The target is a DUF2087 domain-containing protein from Sphingomonadaceae: MYADELQQELLALDTVLQDREVNRNERATILIAECLGSGPMPGPEIIDRLHQLGFNRRHVGIRLERDRGGPWRRTDDGHYQLNP

The starting binder is an antibody Fv: VH: EVQLVESGGGLVQPGGSLRLSCAASGLELYKHPMSWVRQAPGKGLEWVSVFITLSFTLNADSVKGRFTISRDNSKNTLYLQMNSLRAEDTAVYYCARQTRSQTLDVWGQGTTVTVSS VL: DIQMTQSPSSLSASVGDRVTITCRASQSIGIRLNWYQQKPGKAPKLLIYAASNLQSGVPSRFSGSGSGTDFTLTISSLQPEDFAIYYCQESENNTFQLTFGPGTKVDIK

Predicted complex (target, then binder):
Amino acid sequence: MYADELQQELLALDTVLQDREVNRNERATILIAECLGSGPMPGPEIIDRLHQLGFNRRHVGIRLERDRGGPWRRTDDGHYQLNP
Amino acid sequence: EVQLVESGGGLVQPGGSLRLSCAASGLELYKHPMSWVRQAPGKGLEWVSVFITLSFTLNADSVKGRFTISRDNSKNTLYLQMNSLRAEDTAVYYCARQTRSQTLDVWGQGTTVTVSS
Amino acid sequence: DIQMTQSPSSLSASVGDRVTITCRASQSIGIRLNWYQQKPGKAPKLLIYAASNLQSGVPSRFSGSGSGTDFTLTISSLQPEDFAIYYCQESENNTFQLTFGPGTKVDIK
């Protein structure tokens, strides 16, 4: 269970995204990118953080793979990292 | 040495357009939210716009529909496109790095926009 | 929307004085309150974040306190270089949208 500054920021951002009626897939993509803003992160941590916000774990895993090569990449150690 | 340098300010007529630039060095803009803040002559600070991540942005109500914040990651540069300018948009425009705790911890020196006939 | 007020709007004090500036939010903002210093012709500089945390490189004579709706910036012993306008700022429950107080001008006698 995450309660750090990043998790508080993710919750606040998702509230803004929902207020703007951003669809669930796009919300997931934006929130994953926000996780990666402070550095590389393991896939399981990204999934757990978004699940804590109410996303389905498999849905987050699918988003991670569908958007790979676009906004982020997966490194050899299993971390994801933002592309410039 | 982290540095933000604004440019593109100048004199423009009401109804005109102007694009401001904010070039960053010592930090990678794609990793951080970035804001524009303005200050009219003799007045206080007013938040204008934030680029949060990817293409998600927010604008203050006073500029909504007229200003567009954008970012070019390959140039490490933030932009503010200002359309339909009004006299009340006259100000010094600062770009600033916004932390995740919503603090502006790095500021540029500002660029001056004057909207006058 | 949250409105911010600051008092006093201006003050004059002597070198060595203890100076207190207050900031009030129209509704509770927890500790999500930052303080900035702006000297004439310069960009603002962050002094205090999250109500009471001193930003790196800021002299220890600056301190912040408060929570909820009432916040205070204190300069324990005013120095000539502290002539500036001081702004408080809140972030509307971390919504990325920022609101600044109107500023407090501090003049040195």

Heavy and light chain residues carry the prefixes H: and L:, and target residues carry none. Numbering runs sequentially along each chain, without an antibody scheme. All structures and outcomes here are computed predictions, untested by experiment.

The site is mostly helical. L13, V16, L17, I30 and A33 offer a hydrophobic surface, met chiefly by CDR-H2. Charged residues include E5, E9, E34 and R20. At the target's C-terminus, strand residue L82 and loop residues N83 and P84 meet CDR-H1. Each mutant is built on, and compared with, the best design so far.

## Mutant 1: H:K31L

H:K31, in CDR-H1, only grazes G37. With leucine there, computed binding goes up, and the change is kept. The new side chain lightly touches both G37 and L82, so a nonpolar group probably suits the neighborhood of L82 better than a charge.

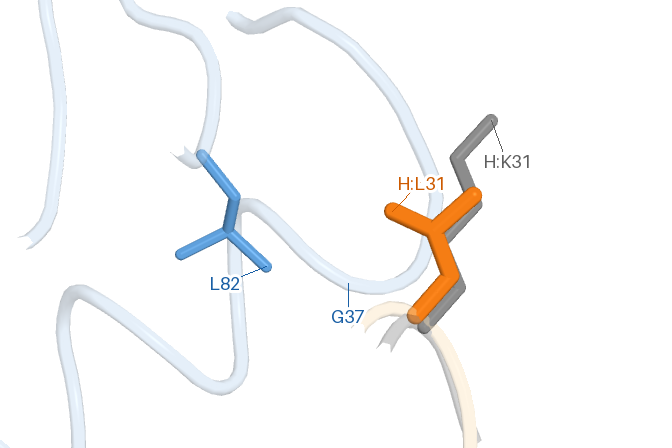
H:K31L beside G37 and L82, with the old side chain gray, the new one orange and target residues blue. In every panel, a dashed line is a polar contact in that particular model; only those that persist from model to model count as bonds in the text.

## Mutant 2: L:T95S

L:T95, in CDR-L3, rests against V16. Serine leaves computed binding about the same, so threonine stays. Lacking the methyl group, serine only brushes V16, which suggests that this contact contributes little.

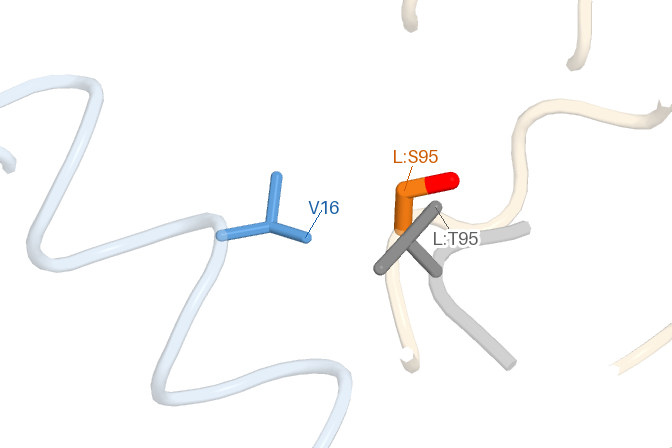
L:T95S next to V16.

## Mutant 3: H:Y30H and H:T53V

H:Y30 lies against L82, N83 and P84, while H:T53 skims I30, A33 and E34. The pair is computed to be unfavorable and is dropped. Valine packs against I30 and A33, but histidine retains only P84. Lost C-terminal packing is a plausible cause, though this mutant cannot separate the changes.

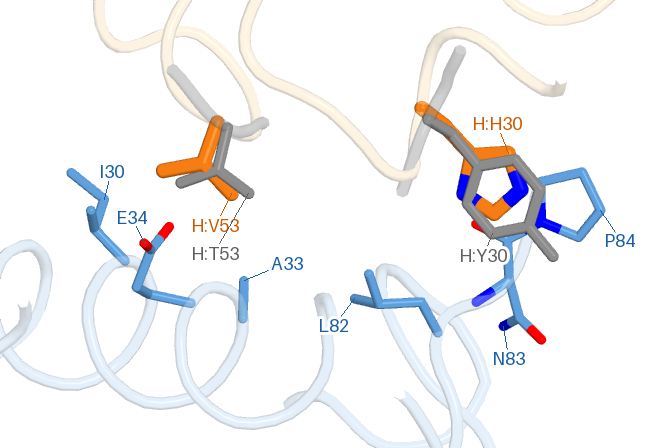
H:Y30H and H:T53V with I30, A33, E34, L82, N83 and P84.

## Mutant 4: H:I52D

H:I52, in CDR-H2, sits against L13. The aspartate mutant is far less likely to bind, by the model, and cannot be placed reliably on the target. Burying a carboxylate against leucine, with acidic E34 nearby, is probably costly.

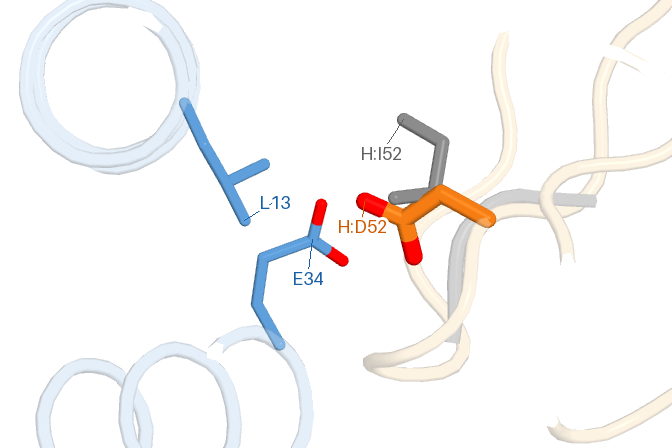
H:I52D overlaid on the earlier pose, with L13 and E34.

## Mutant 5: H:N59L

H:N59 makes only glancing contact with R20. Leucine sends computed binding sharply down, and no dependable complex emerges. So faint a contact does not explain the loss; asparagine may instead support the shape of CDR-H2.

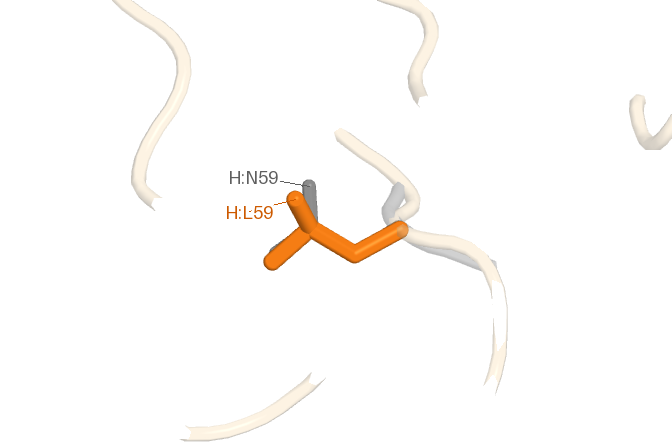
H:N59L overlaid on the earlier pose, with no target residue close enough to draw.

## Mutant 6: H:Y30A and H:F56V

H:Y30 covers the C-terminal patch, and H:F56 spans L13, V16, L17 and I30. This mutant underperforms badly in silico, and its placement is uncertain. Removing both rings probably strips away much hydrophobic packing, but the share due to each is unknown.

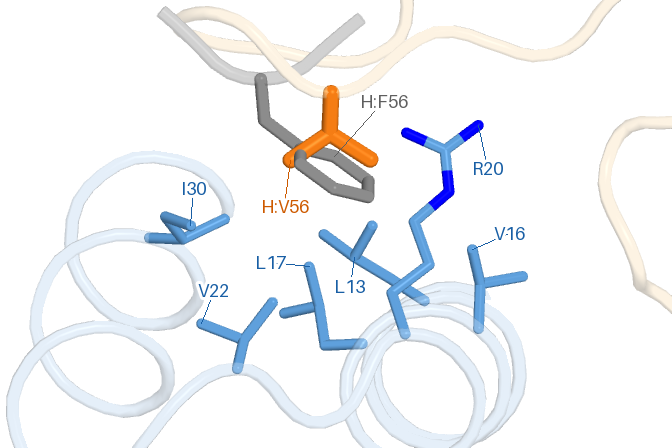
H:F56V among L13, V16, L17, R20, V22 and I30.

## Mutant 7: H:S101K

The backbone of H:S101, in CDR-H3, hydrogen-bonds to E9. Computed binding holds steady with lysine, and the change is not adopted. A salt bridge to E5 replaces the hydrogen bond, apparently an even trade.

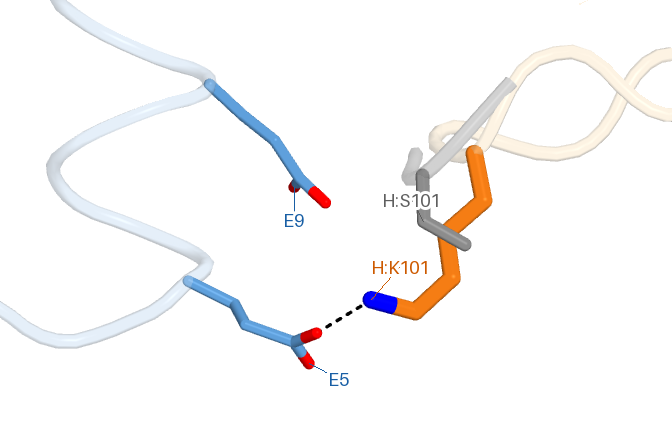
H:S101K near E5 and E9.

## Mutant 8: H:T53V

H:T53, in light contact with I30, A33 and E34, now changes alone. The mutant performs about equally in silico, so threonine remains. Valine settles against A33 without evident benefit or cost, which points to H:Y30H as the liability in mutant 3.

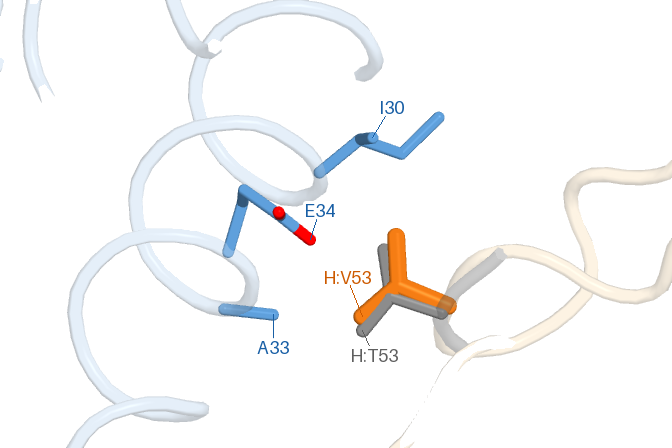
H:T53V facing I30, A33 and E34.

## Mutant 9: H:Y30H and L:F96I

H:Y30 contacts L82, N83 and P84, and L:F96 leans on L13. Together the changes are computed to be strongly unfavorable. Histidine loses N83, while isoleucine reaches A12, L13 and V16. Elsewhere, H:T53 gains packing with A33 and L:R32 hydrogen-bonds to Q8, but H:L58 loses V16. The drop exceeds that of mutant 3, hinting that losing the L:F96 ring adds a cost despite the new contacts.

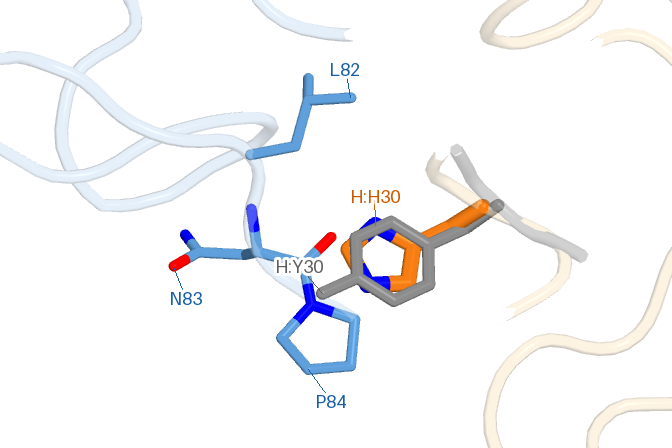
H:Y30H beside L82, N83 and P84.

## Mutant 10: H:Y30S

Here only the tyrosine over L82, N83 and P84 is replaced. Computed binding goes down steeply, leaving no trustworthy pose. Serine offers a hydroxyl but no ring, so the broad aromatic surface is probably what this patch needs.

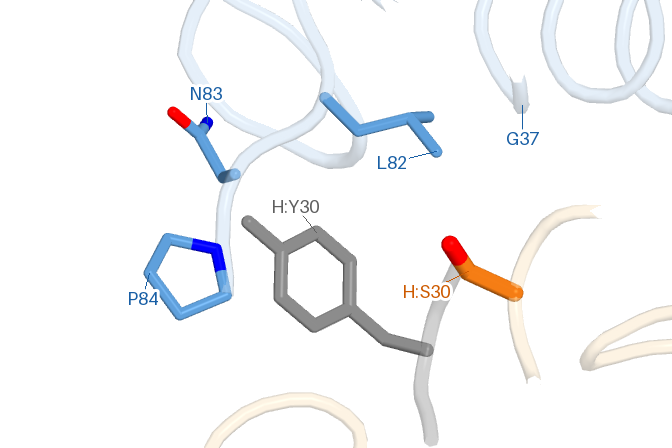
H:Y30S with G37, L82, N83 and P84.

## Mutant 11: H:Y30H and H:N59T

H:Y30 lies on the C-terminal patch, and H:N59 grazes R20. By the model, this mutant is much less likely to bind, and its contacts cannot be assigned. It fares worse than mutant 3, consistent with a structural role for H:N59, although H:N59T is not isolated.

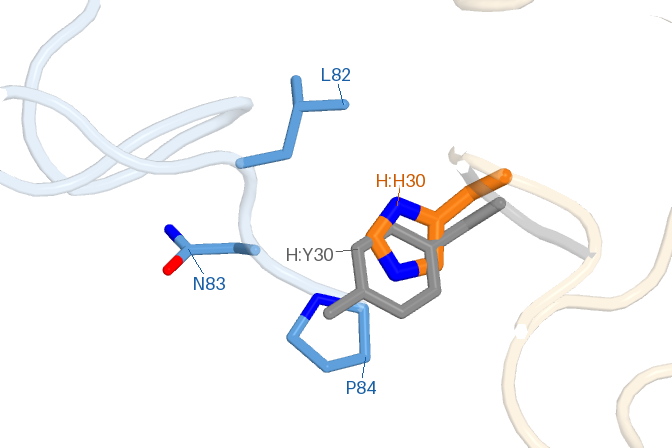
H:Y30H overlaid on the earlier pose, with L82, N83 and P84.

## Mutant 12: H:L58F

H:L58 packs against V16. Phenylalanine underperforms by a wide margin in silico. Its ring touches V16 and R20, the H:T57 backbone hydrogen-bonds to R20, and L:F96 gains A12 and V16, but H:I52 loses L13. The extra bulk may shift how CDR-H2 sits: added contacts need not mean a better fit.

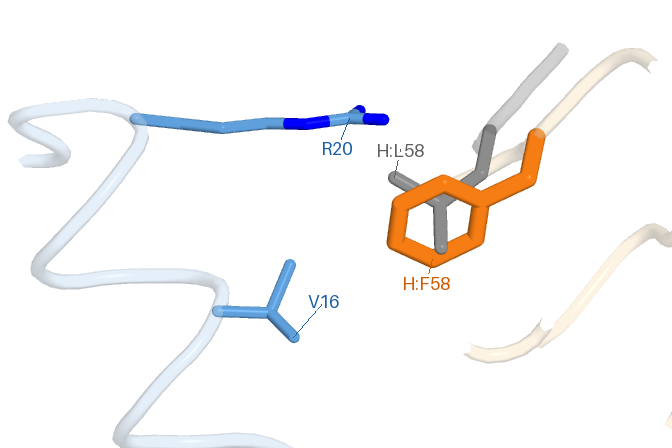
H:L58F beside V16 and R20.

## Mutant 13: H:F56W and H:L58M

H:F56 contacts L13, V16, L17 and I30, and H:L58 shares V16. Computed binding falls heavily, with no convincing arrangement of the complex. Both replacements are hydrophobic, so shape is the likelier problem, whether from tryptophan's bulk, methionine's unbranched chain or both.

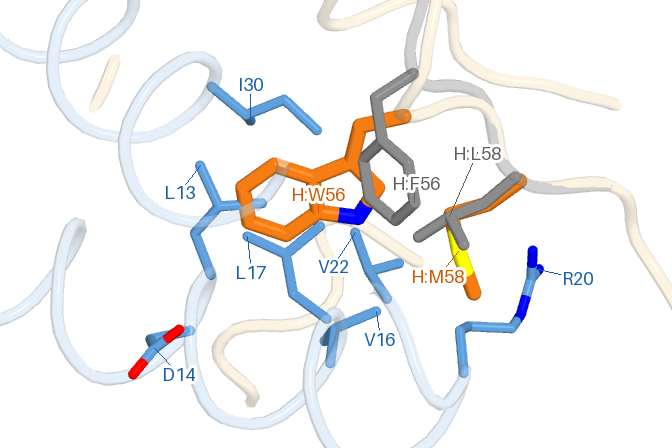
H:F56W and H:L58M overlaid on the earlier pose, near L13, V16, L17, R20 and I30.

## Mutant 14: H:P33K

H:P33, in CDR-H1, has no consistent target contact. In silico, the lysine mutant outperforms the best design so far, and H:P33K is carried forward alongside H:K31L. Lysine forms salt bridges with E9 and E34, while H:R100 gains packing with E5 and L6, and L:F96 with A12. A positive charge reaching both carboxylates likely explains the gain.

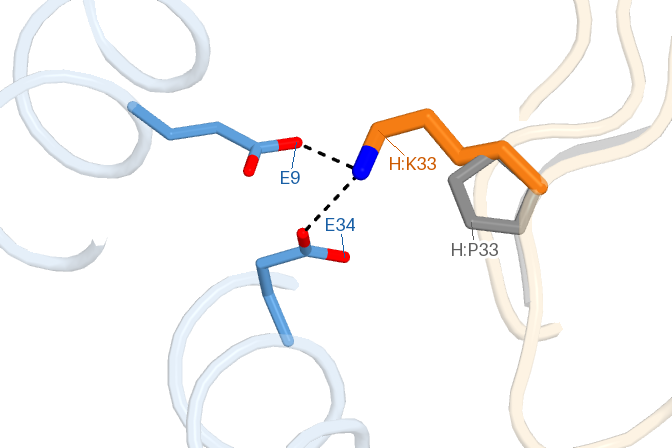
H:P33K with E9 and E34.

## Mutant 15: H:T53V and H:S55D

H:T53 skims I30, A33 and E34, whereas H:S55 makes no lasting contact. The combination is computed to be favorable, and both changes are kept. Valine packs against A33 and H:Q102 gains a hydrogen bond to E9, but aspartate finds no stable target partner. The contacts leave the cause unclear. H:T53V alone is neutral in mutant 8, but that design lacks H:K33, so neither change can claim the credit.

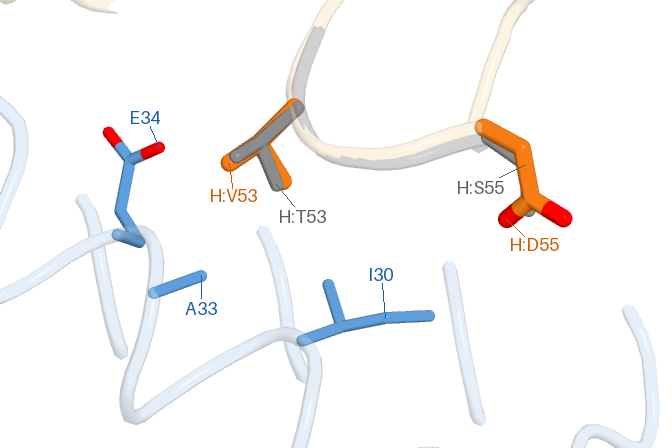
H:T53V and H:S55D with I30, A33 and E34.

## Mutant 16: H:Y30G

H:Y30 still covers L82, N83 and P84. Glycine makes the design far less likely to bind, by the model, and is discarded. Only a faint touch on L82 survives, and the bond from H:Q102 to E9 disappears. Again, the ring appears to anchor this edge of the interface.

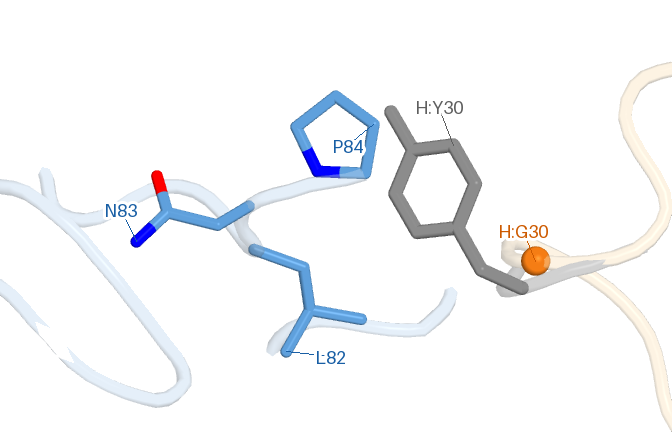
H:Y30G beside L82, N83 and P84.

## Mutant 17: H:L58F

H:L58, resting on V16, becomes phenylalanine in the updated design. The change is computed to be highly unfavorable, so leucine stays. The ring meets V16 and R20, and R20 also gains packing with H:F56 and a hydrogen bond to the H:T57 backbone. H:I52 keeps L13 this time, so poor accommodation of the ring near R20 better fits both H:L58F results.

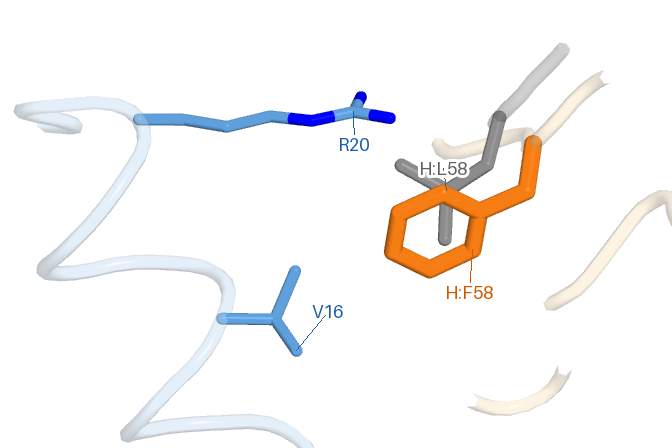
H:L58F with V16 and R20.

## What this target wants

The best design overall is mutant 15, carrying H:K31L, H:P33K, H:T53V and H:S55D, with computed binding far above that of the start.

Its sequence is: VH: EVQLVESGGGLVQPGGSLRLSCAASGLELYLHKMSWVRQAPGKGLEWVSVFIVLDFTLNADSVKGRFTISRDNSKNTLYLQMNSLRAEDTAVYYCARQTRSQTLDVWGQGTTVTVSS VL: DIQMTQSPSSLSASVGDRVTITCRASQSIGIRLNWYQQKPGKAPKLLIYAASNLQSGVPSRFSGSGSGTDFTLTISSLQPEDFAIYYCQESENNTFQLTFGPGTKVDIK

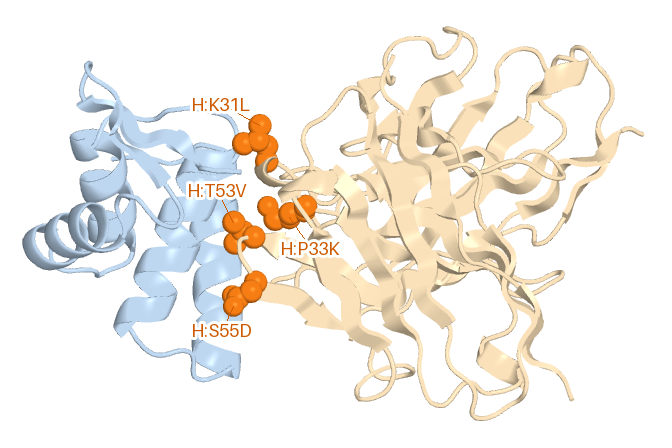
The whole final complex, with the target pale blue, the binder pale orange and side chains changed from the start as orange spheres.

The predictions favor closely fitted hydrophobic side chains on the helices: H:I52 on L13, H:F56 across L13, V16, L17 and I30, and H:L58 on V16. L:F96 joins them on L13 and V16. H:L54, never varied, covers T29, I30 and A33, and position H:53 accepts threonine or valine. At the C-terminal patch, the preference is for tyrosine at H:30, with nonpolar H:L31 beside it on L82.

They also favor a well-placed positive charge. H:K33 bridges E9 and E34, whereas a lysine at H:101 reaching E5 brings no predicted gain. Hydrogen bonds from H:R100 to S38, H:Q102 to E9 and L:R32 to Q8 complete the modelled polar contacts.

The predictions argue against shrinking H:Y30, putting an acid at H:52, placing phenylalanine at H:58 or replacing H:N59, despite its faint contact. Replacing H:F56 or L:F96 also looks risky, though that evidence comes only from paired changes.